Design review: a nanobody against liver fatty acid binding protein from Plakobranchidae

Target, liver fatty acid binding protein: MNPAFFGTWKLDKSRSTGKEAFAKAMGVPDEKFAIFDKLELTVTIAPEGSDYKYGFEFAGGPTTQSTSYIVTIGKPIEVTALDGSKAELVLNVEGDTVKESYTTDRGNWTTTRTVSGNEMTLVSVAGDAKLTQVLVKA

Starting binder, a nanobody (VHH) of 118 residues: QWQLVESGGGLVQAGGSLRLSCTASGFTLSKYDNGWYRQTAGNEREWVAFIFIKGATLYADSVKGRFTISRDNAKNTVYLQMNSLKPEDTAVYYCAAGKLFDTDDDHWGQGTPVTVSS

The predicted pose of the binder on its target:
Amino acid sequence: MNPAFFGTWKLDKSRSTGKEAFAKAMGVPDEKFAIFDKLELTVTIAPEGSDYKYGFEFAGGPTTQSTSYIVTIGKPIEVTALDGSKAELVLNVEGDTVKESYTTDRGNWTTTRTVSGNEMTLVSVAGDAKLTQVLVKA
Amino acid sequence: QWQLVESGGGLVQAGGSLRLSCTASGFTLSKYDNGWYRQTAGNEREWVAFIFIKGATLYADSVKGRFTISRDNAKNTVYLQMNSLKPEDTAVYYCAAGKLFDTDDDHWGQGTPVTVSS
């Protein structure tokens, strides 16, 4: 994995596109979409021996919720979302691009990560819906 | 066989406070995200406050700083503390338990009316 991915990254919600269409494709009702739009997200990526540690923090006030997992490139792992739902993740590296495939009983999506300077761009695809997000290095 | 029951609604003057309670039976409330929602006649239900399984909280802008969601796992109960109430807070208040990313599996209460008089 390109070392440029390592560090702590904060979502810049003002630069997201396609949030509503992607939420709809994933079956999120309008009243819950308002909740999604309030989430503060921080992502930490670090080397862990020959593997990588992904940390996610979601903040909604004075308390935070976090989860982390150890990823081996190409090896399926089970990850648990904040709501307790489960997904299978396969992470692959293609040059300077990280590609993540998520499989669940309710639907699948892919996320592609790229880094340029202090910005990480995420493009998530579920069917015809496309979500673009920008994370800024903290 | 499951049930969510809201209580604590009523009539209160503007500037006053109310505490709503929502108690679950037949399932464990803390295995879900929990939320408070409100609805006025002829309008769509709107989100008010949300608490994740692991305890992080979120609020709609219209209530942030005035309302507090909390949960007592031992009592299988979620609360909404409503302070500095305004007439525009008048609505039927509903609690729900469900997964944030899954829409049709939510458990909903019957609602408790709140009226804030000027």
């Amino acid at each position: 994995m390109n070392p440029a991915f390592f560090g702590t990254w904060k979502l810049d919600k003002s630069r997201s596109t396609g949030k509503e269409a992607f939420a709809k494709a994933m079956g999120v009702p309008d009243e819950k979409f308002a909740i999604f739009d309030k989430l503060e997200l921080t992502v930490t990526i670090a080397p862990e021996g020959s593997d990588y540690k992904y940390g996610f923090e979601f903040a909604g006030g004075p308390t935070t919720q976090s989860t982390s997992y150890i990823v081996t490139i190409g090896k399926p792992i089970e990850v648990t979302a904040l709501d307790g739902s489960k997904a299978e993740l396969v992470l692959n590296v293609e040059g300077d691009t990280v590609k993540e495939s998520y499989t669940t009983d309710r639907g699948n999506w892919t996320t592609t990560r790229t880094v340029s300077g202090n910005e990480m761009t995420l493009v998530s695809v579920a069917g015809d819906a496309k979500l673009t997000q920008v994370l800024v290095k903290a | 066989q499951w049930q969510l029951v809201e209580s604590g609604g009523g009539l209160v003057q503007a500037g006053g406070s109310l505490r709503l309670s929502c108690t679950a039976s037949g399932f464990t409330l803390s295995k879900y995200d929990n939320g408070w929602y409100r609805q006025t006649a002829g309008n769509e239900r709107e989100w008010v406050a949300f608490i994740f399984i692991k305890g992080a909280t979120l609020y709609a802008d219209s209530v942030k700083g005035r309302f507090t969601i909390s949960r007592d796992n031992a009592k299988n109960t979620v609360y909404l503390q409503m302070n500095s109430l305004k007439p525009e807070d008048t609505a039927v208040y509903y609690c729900a338990a469900g997964k944030l990313f899954d829409t049709d599996d939510d458990h909903w209460g019957q609602g408790t009316p709140v009226t804030v008089s000027s």

The site spanned a helical stretch of the target and the strands and loops beside it. The helical stretch offered the hydrophobic I35 and F36 between the positively charged K32 and K38. A strand carried the polar T63, T64 and Q65, while loops supplied the hydrophobic L39 and L82, the acidic D83 and the basic R106. In the starting design, the binder's CDR1 lay against target D83, its CDR2 reached from target I35 and L39 to Q65 and L82, and its CDR3 met target K32, F36, D83 and R106.

Residues are numbered sequentially along each chain, not by an antibody scheme. All structures and binding outcomes here were predicted by computation, and none was measured. Each candidate was made from the best design up to that point, called the working design, and compared with it.

1. Given T57→L in CDR2, the candidate was expected to roughly equal the working design in binding the target. Binder T57 had only grazed the target from G60 to T63, and the leucine settled against T63. The larger, more hydrophobic side chain thus made closer contact, but apparently gained little from lying on a small polar residue. T57 was kept.

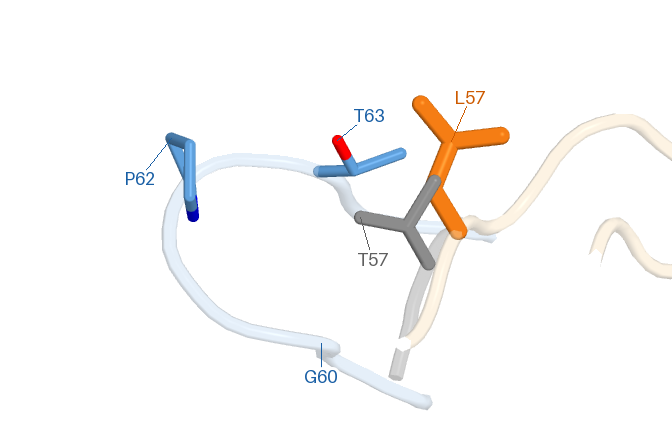
T57→L beside target G60, P62 and T63, with the old side chain in gray, the new one in orange and the target's residues in blue. Throughout, dashed lines are the polar contacts of just the one model drawn; some don't hold up in repeat predictions, and the text doesn't count them.

2. For binding to the target, L58→Y in CDR2 was predicted to be detrimental. Binder L58 had rested on target K38, L39 and G60, whereas the tyrosine candidate could not be placed on the target with confidence. A rigid aromatic ring may have been too large for a space that accommodated leucine. The replacement was dropped.

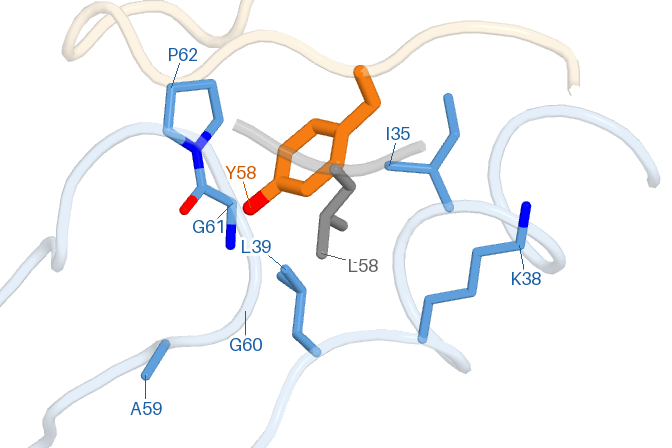
L58→Y among target I35, K38, L39 and the stretch from A59 to P62.

3. With D33→L in CDR1, the computed binding verdict was an improvement. Binder D33 had lain against target D83, putting negative charges close together. The leucine still touched D83 and also reached target F36, so it probably both relieved repulsion and added hydrophobic packing. Elsewhere, binder A56 gained contact with target T64 and a backbone hydrogen bond to Q65, and binder T57 gained a hydrogen bond to target T63. Binder W47 lost contact with target A34, binder F52 left target Q65, and the salt bridge from binder D61 to target K38 disappeared. This candidate became the working design.

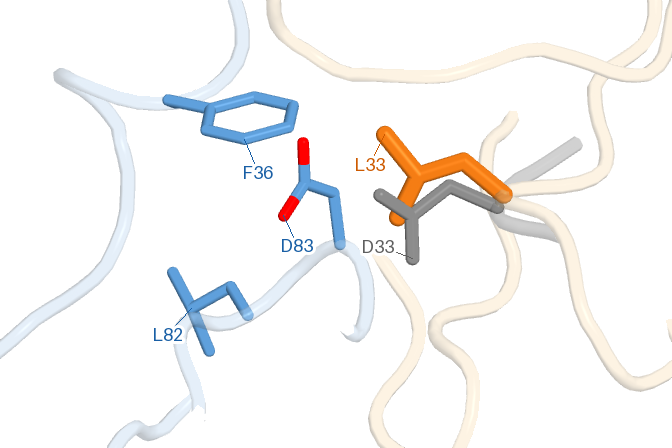
D33→L facing target F36, L82 and D83.

4. Given K54→E in CDR2, the candidate was expected to fall far short of the working design in binding the target. Binder K54 had lain along target Q65 and hydrogen-bonded to it through the backbone. No reliable model of the complex emerged with glutamate. The shorter, oppositely charged side chain may have fitted poorly there, but the lysine had formed no salt bridge, so its contacts did not fully explain a loss this large. K54 stayed.

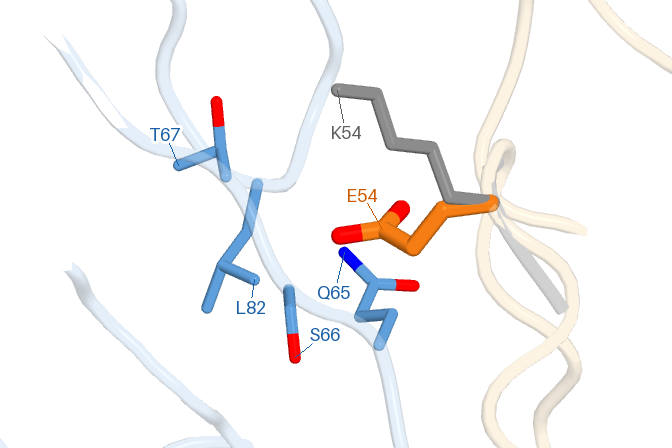
K54→E laid onto the earlier design's pose, near target Q65, S66, T67 and L82.

5. For binding to the target, A56→R in CDR2 was predicted to be strongly detrimental. Binder A56 had sat against target T64 and Q65, close enough for its backbone to hydrogen-bond to Q65. With arginine, the binder's position became uncertain. A backbone bond requires a close approach, which a long, charged side chain plausibly obstructed. The working design kept its alanine.

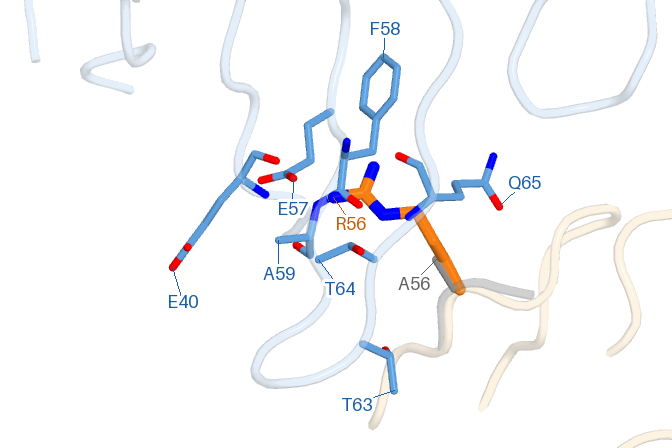
A56→R superimposed on the earlier design's pose, with target E40, E57, F58 and T63 to Q65.

6. With L100→K in CDR3, modelled binding worsened sharply. In the working design, binder L100 lay among target V28, F36 and D83, with a backbone hydrogen bond to D83. The lysine candidate had no dependable binding mode. Although the acidic D83 was nearby, the likelier effect was the cost of burying a charge against the nonpolar V28 and F36. L100 was retained.

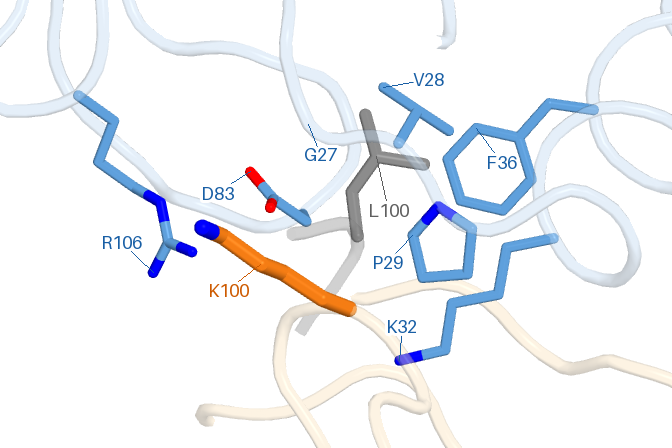
L100→K laid onto the earlier design's pose, among target V28, K32, F36, D83 and R106.

7. Given L100→N, the candidate was expected to bind the target far less well than the working design. The leucine's contacts with target V28, F36 and D83 gave way to a complex too uncertain to interpret. Asparagine is uncharged and close to leucine in size, so charge and length alone could not account for both results at this position. Together they suggested a need for a hydrophobic side chain, and the leucine remained.

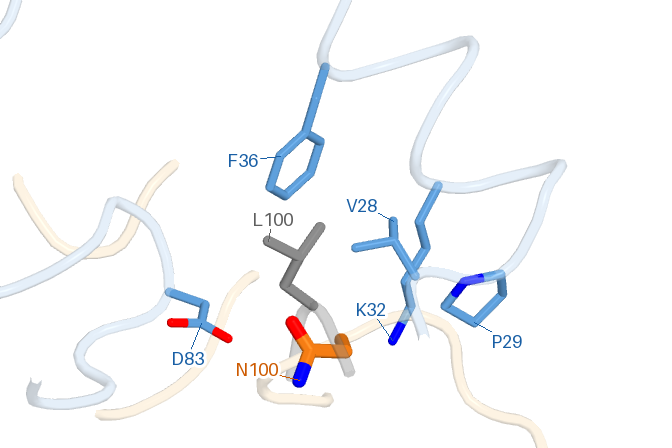
L100→N overlaid on the earlier design's pose, with target V28, P29, K32, F36 and D83.

8. For binding to the target, D106→Y in CDR3 was computed to be highly detrimental. Binder D106 had formed a salt bridge with target K32, and the tyrosine candidate found no convincing placement. A neutral aromatic side chain cannot supply that charge pairing, though its bulk could also have contributed. The replacement was not carried forward.

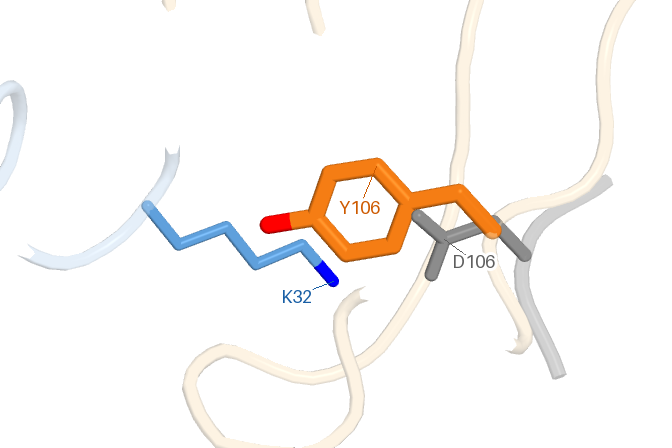
D106→Y laid onto the earlier design's pose, opposite target K32.

9. With F101→Q in CDR3, the predicted binding verdict was a large improvement. In the working design, binder F101 had leaned on target M26, V28 and R106. The glutamine hydrogen-bonded to the backbone of M26 and lay against G27 and R106. Binder D102 also gained a backbone-to-backbone hydrogen bond with target G27, binder D105 a salt bridge with target R106, and binder I53 contact with target L82. A flexible amide probably suited this edge of the site, with its available backbone groups and charged arginine, better than a ring that could not make such hydrogen bonds. Q101 joined L33 in the working design.

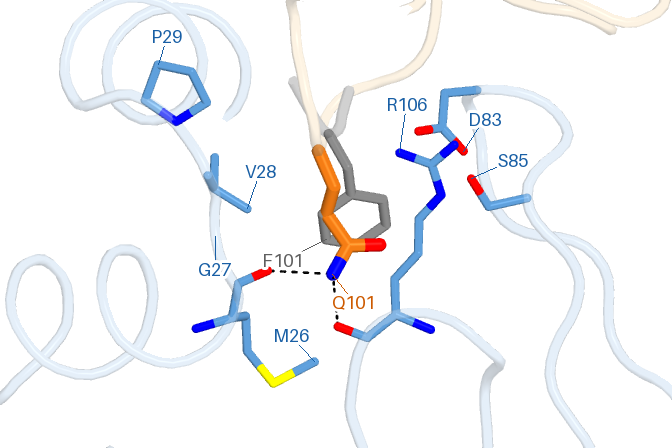
F101→Q beside target M26 to P29, D83, S85 and R106.

10. Given L58→V in CDR2, the candidate was expected to bind the target about as well as the working design. Binder L58 had touched target I35, K38 and L39, and the shorter valine kept K38 and L39. Binder D61 regained its salt bridge with target K38, while binder D102 lost its backbone bond with target G27. The position appeared to tolerate a smaller aliphatic residue more readily than the larger tyrosine. With no clear gain, L58 stayed.

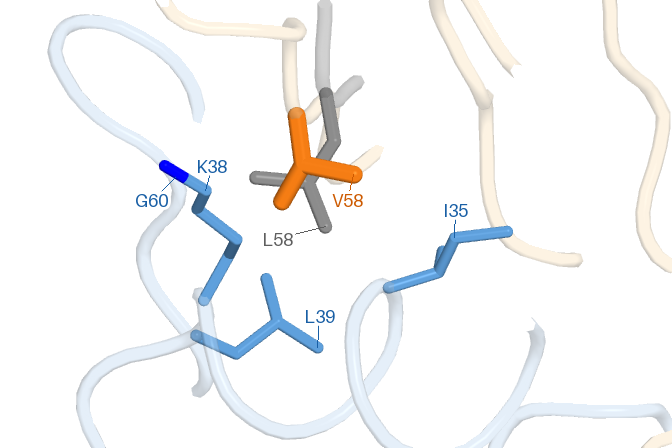
L58→V against target I35, K38, L39 and G60.

11. For binding to the target, A56→S in CDR2 was predicted to be severely detrimental. The serine still touched target Q65 and hydrogen-bonded to it, but the alanine's backbone bond to Q65 and its contact with target T64 were gone. Neighbouring binder G55 lost its backbone bond to Q65 as well. Read alongside the arginine result, this suggested that even a slightly larger, more polar residue disturbed the backbone pairing, and that a side-chain bond was a poor substitute. A56 was kept.

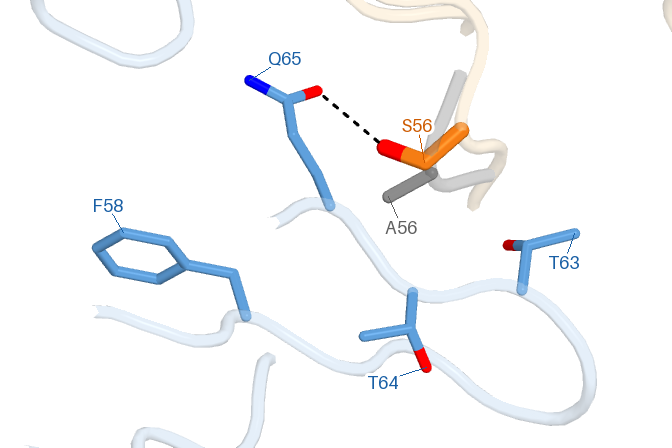
A56→S next to target F58, T63, T64 and Q65.

12. With D106→M in CDR3, computed binding worsened greatly. Methionine could not reproduce the salt bridge from binder D106 to target K32, and the candidate yielded no trustworthy arrangement on the target. Since flexible methionine and rigid tyrosine both fared badly, the missing negative charge was the simplest shared explanation, although both are also larger than aspartate. The working design was unchanged.

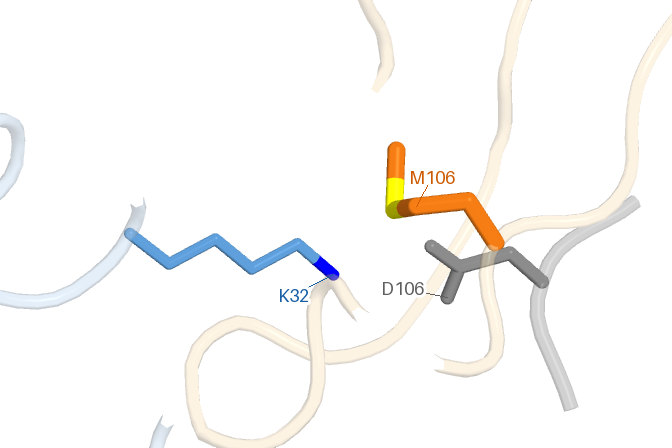
D106→M superimposed on the earlier design's pose, near target K32.

13. Given G55→T in CDR2, the candidate was expected to surpass the working design in binding the target. The threonine preserved the glycine's backbone hydrogen bond to target Q65 and added a side-chain bond to the backbone of target T64. Binder K54 also gained a hydrogen bond to the backbone of target S66. Packing was lost between binder A56 and target T64, binder L100 and target D83, and binder Q101 and target G27. The extended hydrogen bonding along the strand seemingly outweighed those losses, and T55 was carried forward with L33 and Q101.

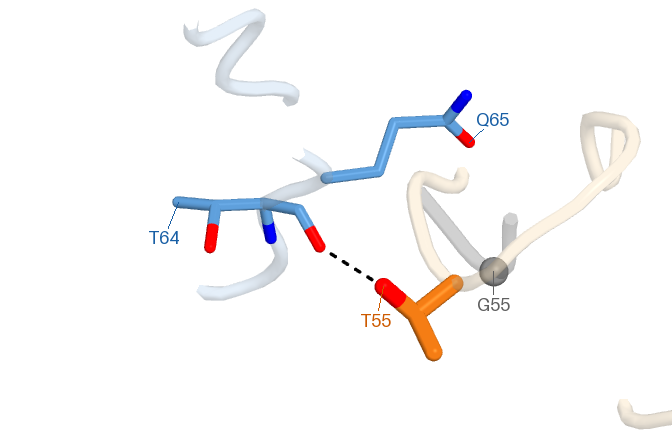
G55→T alongside target T64 and Q65.

14. For binding to the target, I53→L in CDR2 was modelled as detrimental. Binder I53 had lain on target L82, D83 and G84, with a backbone-to-backbone hydrogen bond to L82. The leucine lacked that bond and touched target F58, Q65 and L82 instead. Binder T55 gained a backbone bond to target T63, and binder L58 and Y59 reached target F36 and P62, respectively. Meanwhile, binder K54 lost its bond to target S66, and binder L58 and L100 left target K38 and K32, respectively. Because the isomers differ only in branching, isoleucine's shape probably helped seat CDR2 on the target loop. I53 was retained.

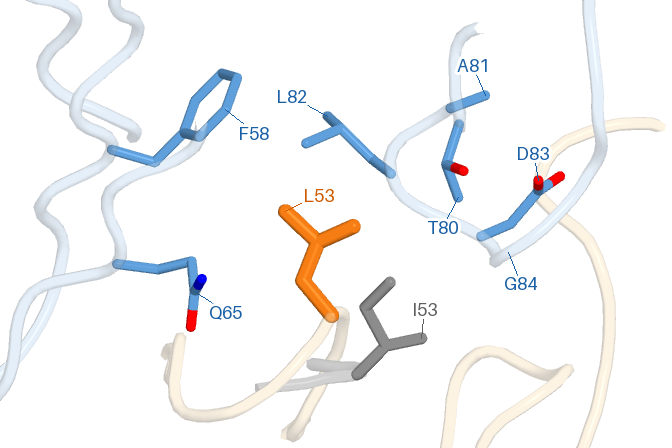
I53→L among target F58, Q65 and the stretch from T80 to G84.

15. With L58→V, now in a binder carrying T55, predicted binding held about steady. The valine again kept target K38 and L39, giving up the leucine's contacts with I35 and G60. Binder D61 formed a salt bridge with target K38, binder L100 regained packing against target D83, and binder Q101 hydrogen-bonded to the backbone of target R106. Against this, binder L33, F50 and F52 all lost contact with target F36. The changes appeared to cancel, and the working design kept L58.

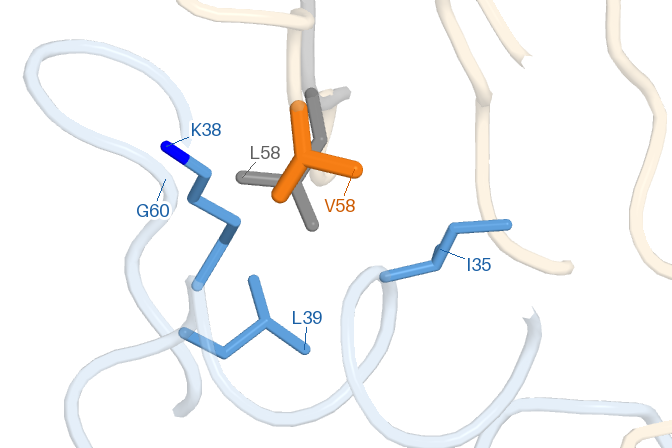
L58→V with target I35, K38, L39 and G60 around it.

The best design overall was candidate 13, which combined D33→L, F101→Q and G55→T. It was predicted to bind far better than the starting design, and its interface was modelled with confidence.

Final binder: QWQLVESGGGLVQAGGSLRLSCTASGFTLSKYLNGWYRQTAGNEREWVAFIFIKTATLYADSVKGRFTISRDNAKNTVYLQMNSLKPEDTAVYYCAAGKLQDTDDDHWGQGTPVTVSS

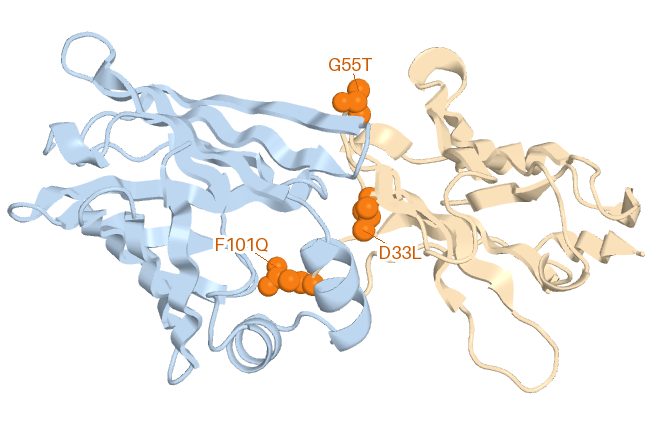
The whole final complex, with the target in pale blue, the binder in pale orange and the side chains that differ from the start as orange spheres.

The predictions favored hydrophobic side chains at the centre of this site. Binder L33, F50, F52 and L100 gathered around target F36, while binder W47 and L58 covered target I35 and K38. Leucine was preferred to aspartate at binder position 33, beside target D83, and to lysine or asparagine at position 100. Position 58 accepted leucine or valine. Binder W47, F50 and F52 were never varied, so their importance rested on modelled contacts alone.

Around that centre, the predictions favored close backbone approach and matched polar groups. Binder residues 54 to 57 followed the target strand from T63 to S66, and among the residues tried they did best with lysine at 54, threonine at 55 and the small alanine at 56. Leucine offered no advantage over threonine at 57. Binder position 53 suited isoleucine against target L82 to G84, position 101 a glutamine able to bond to the backbone of target M26, and position 106 an aspartate paired with target K32.

On these predictions, the binder features to avoid were an acid at 33 or 54, leucine at 53, a larger or polar residue at 56, a bulky ring at 58, a polar or charged side chain at 100, phenylalanine at 101, and loss of the negative charge at 106.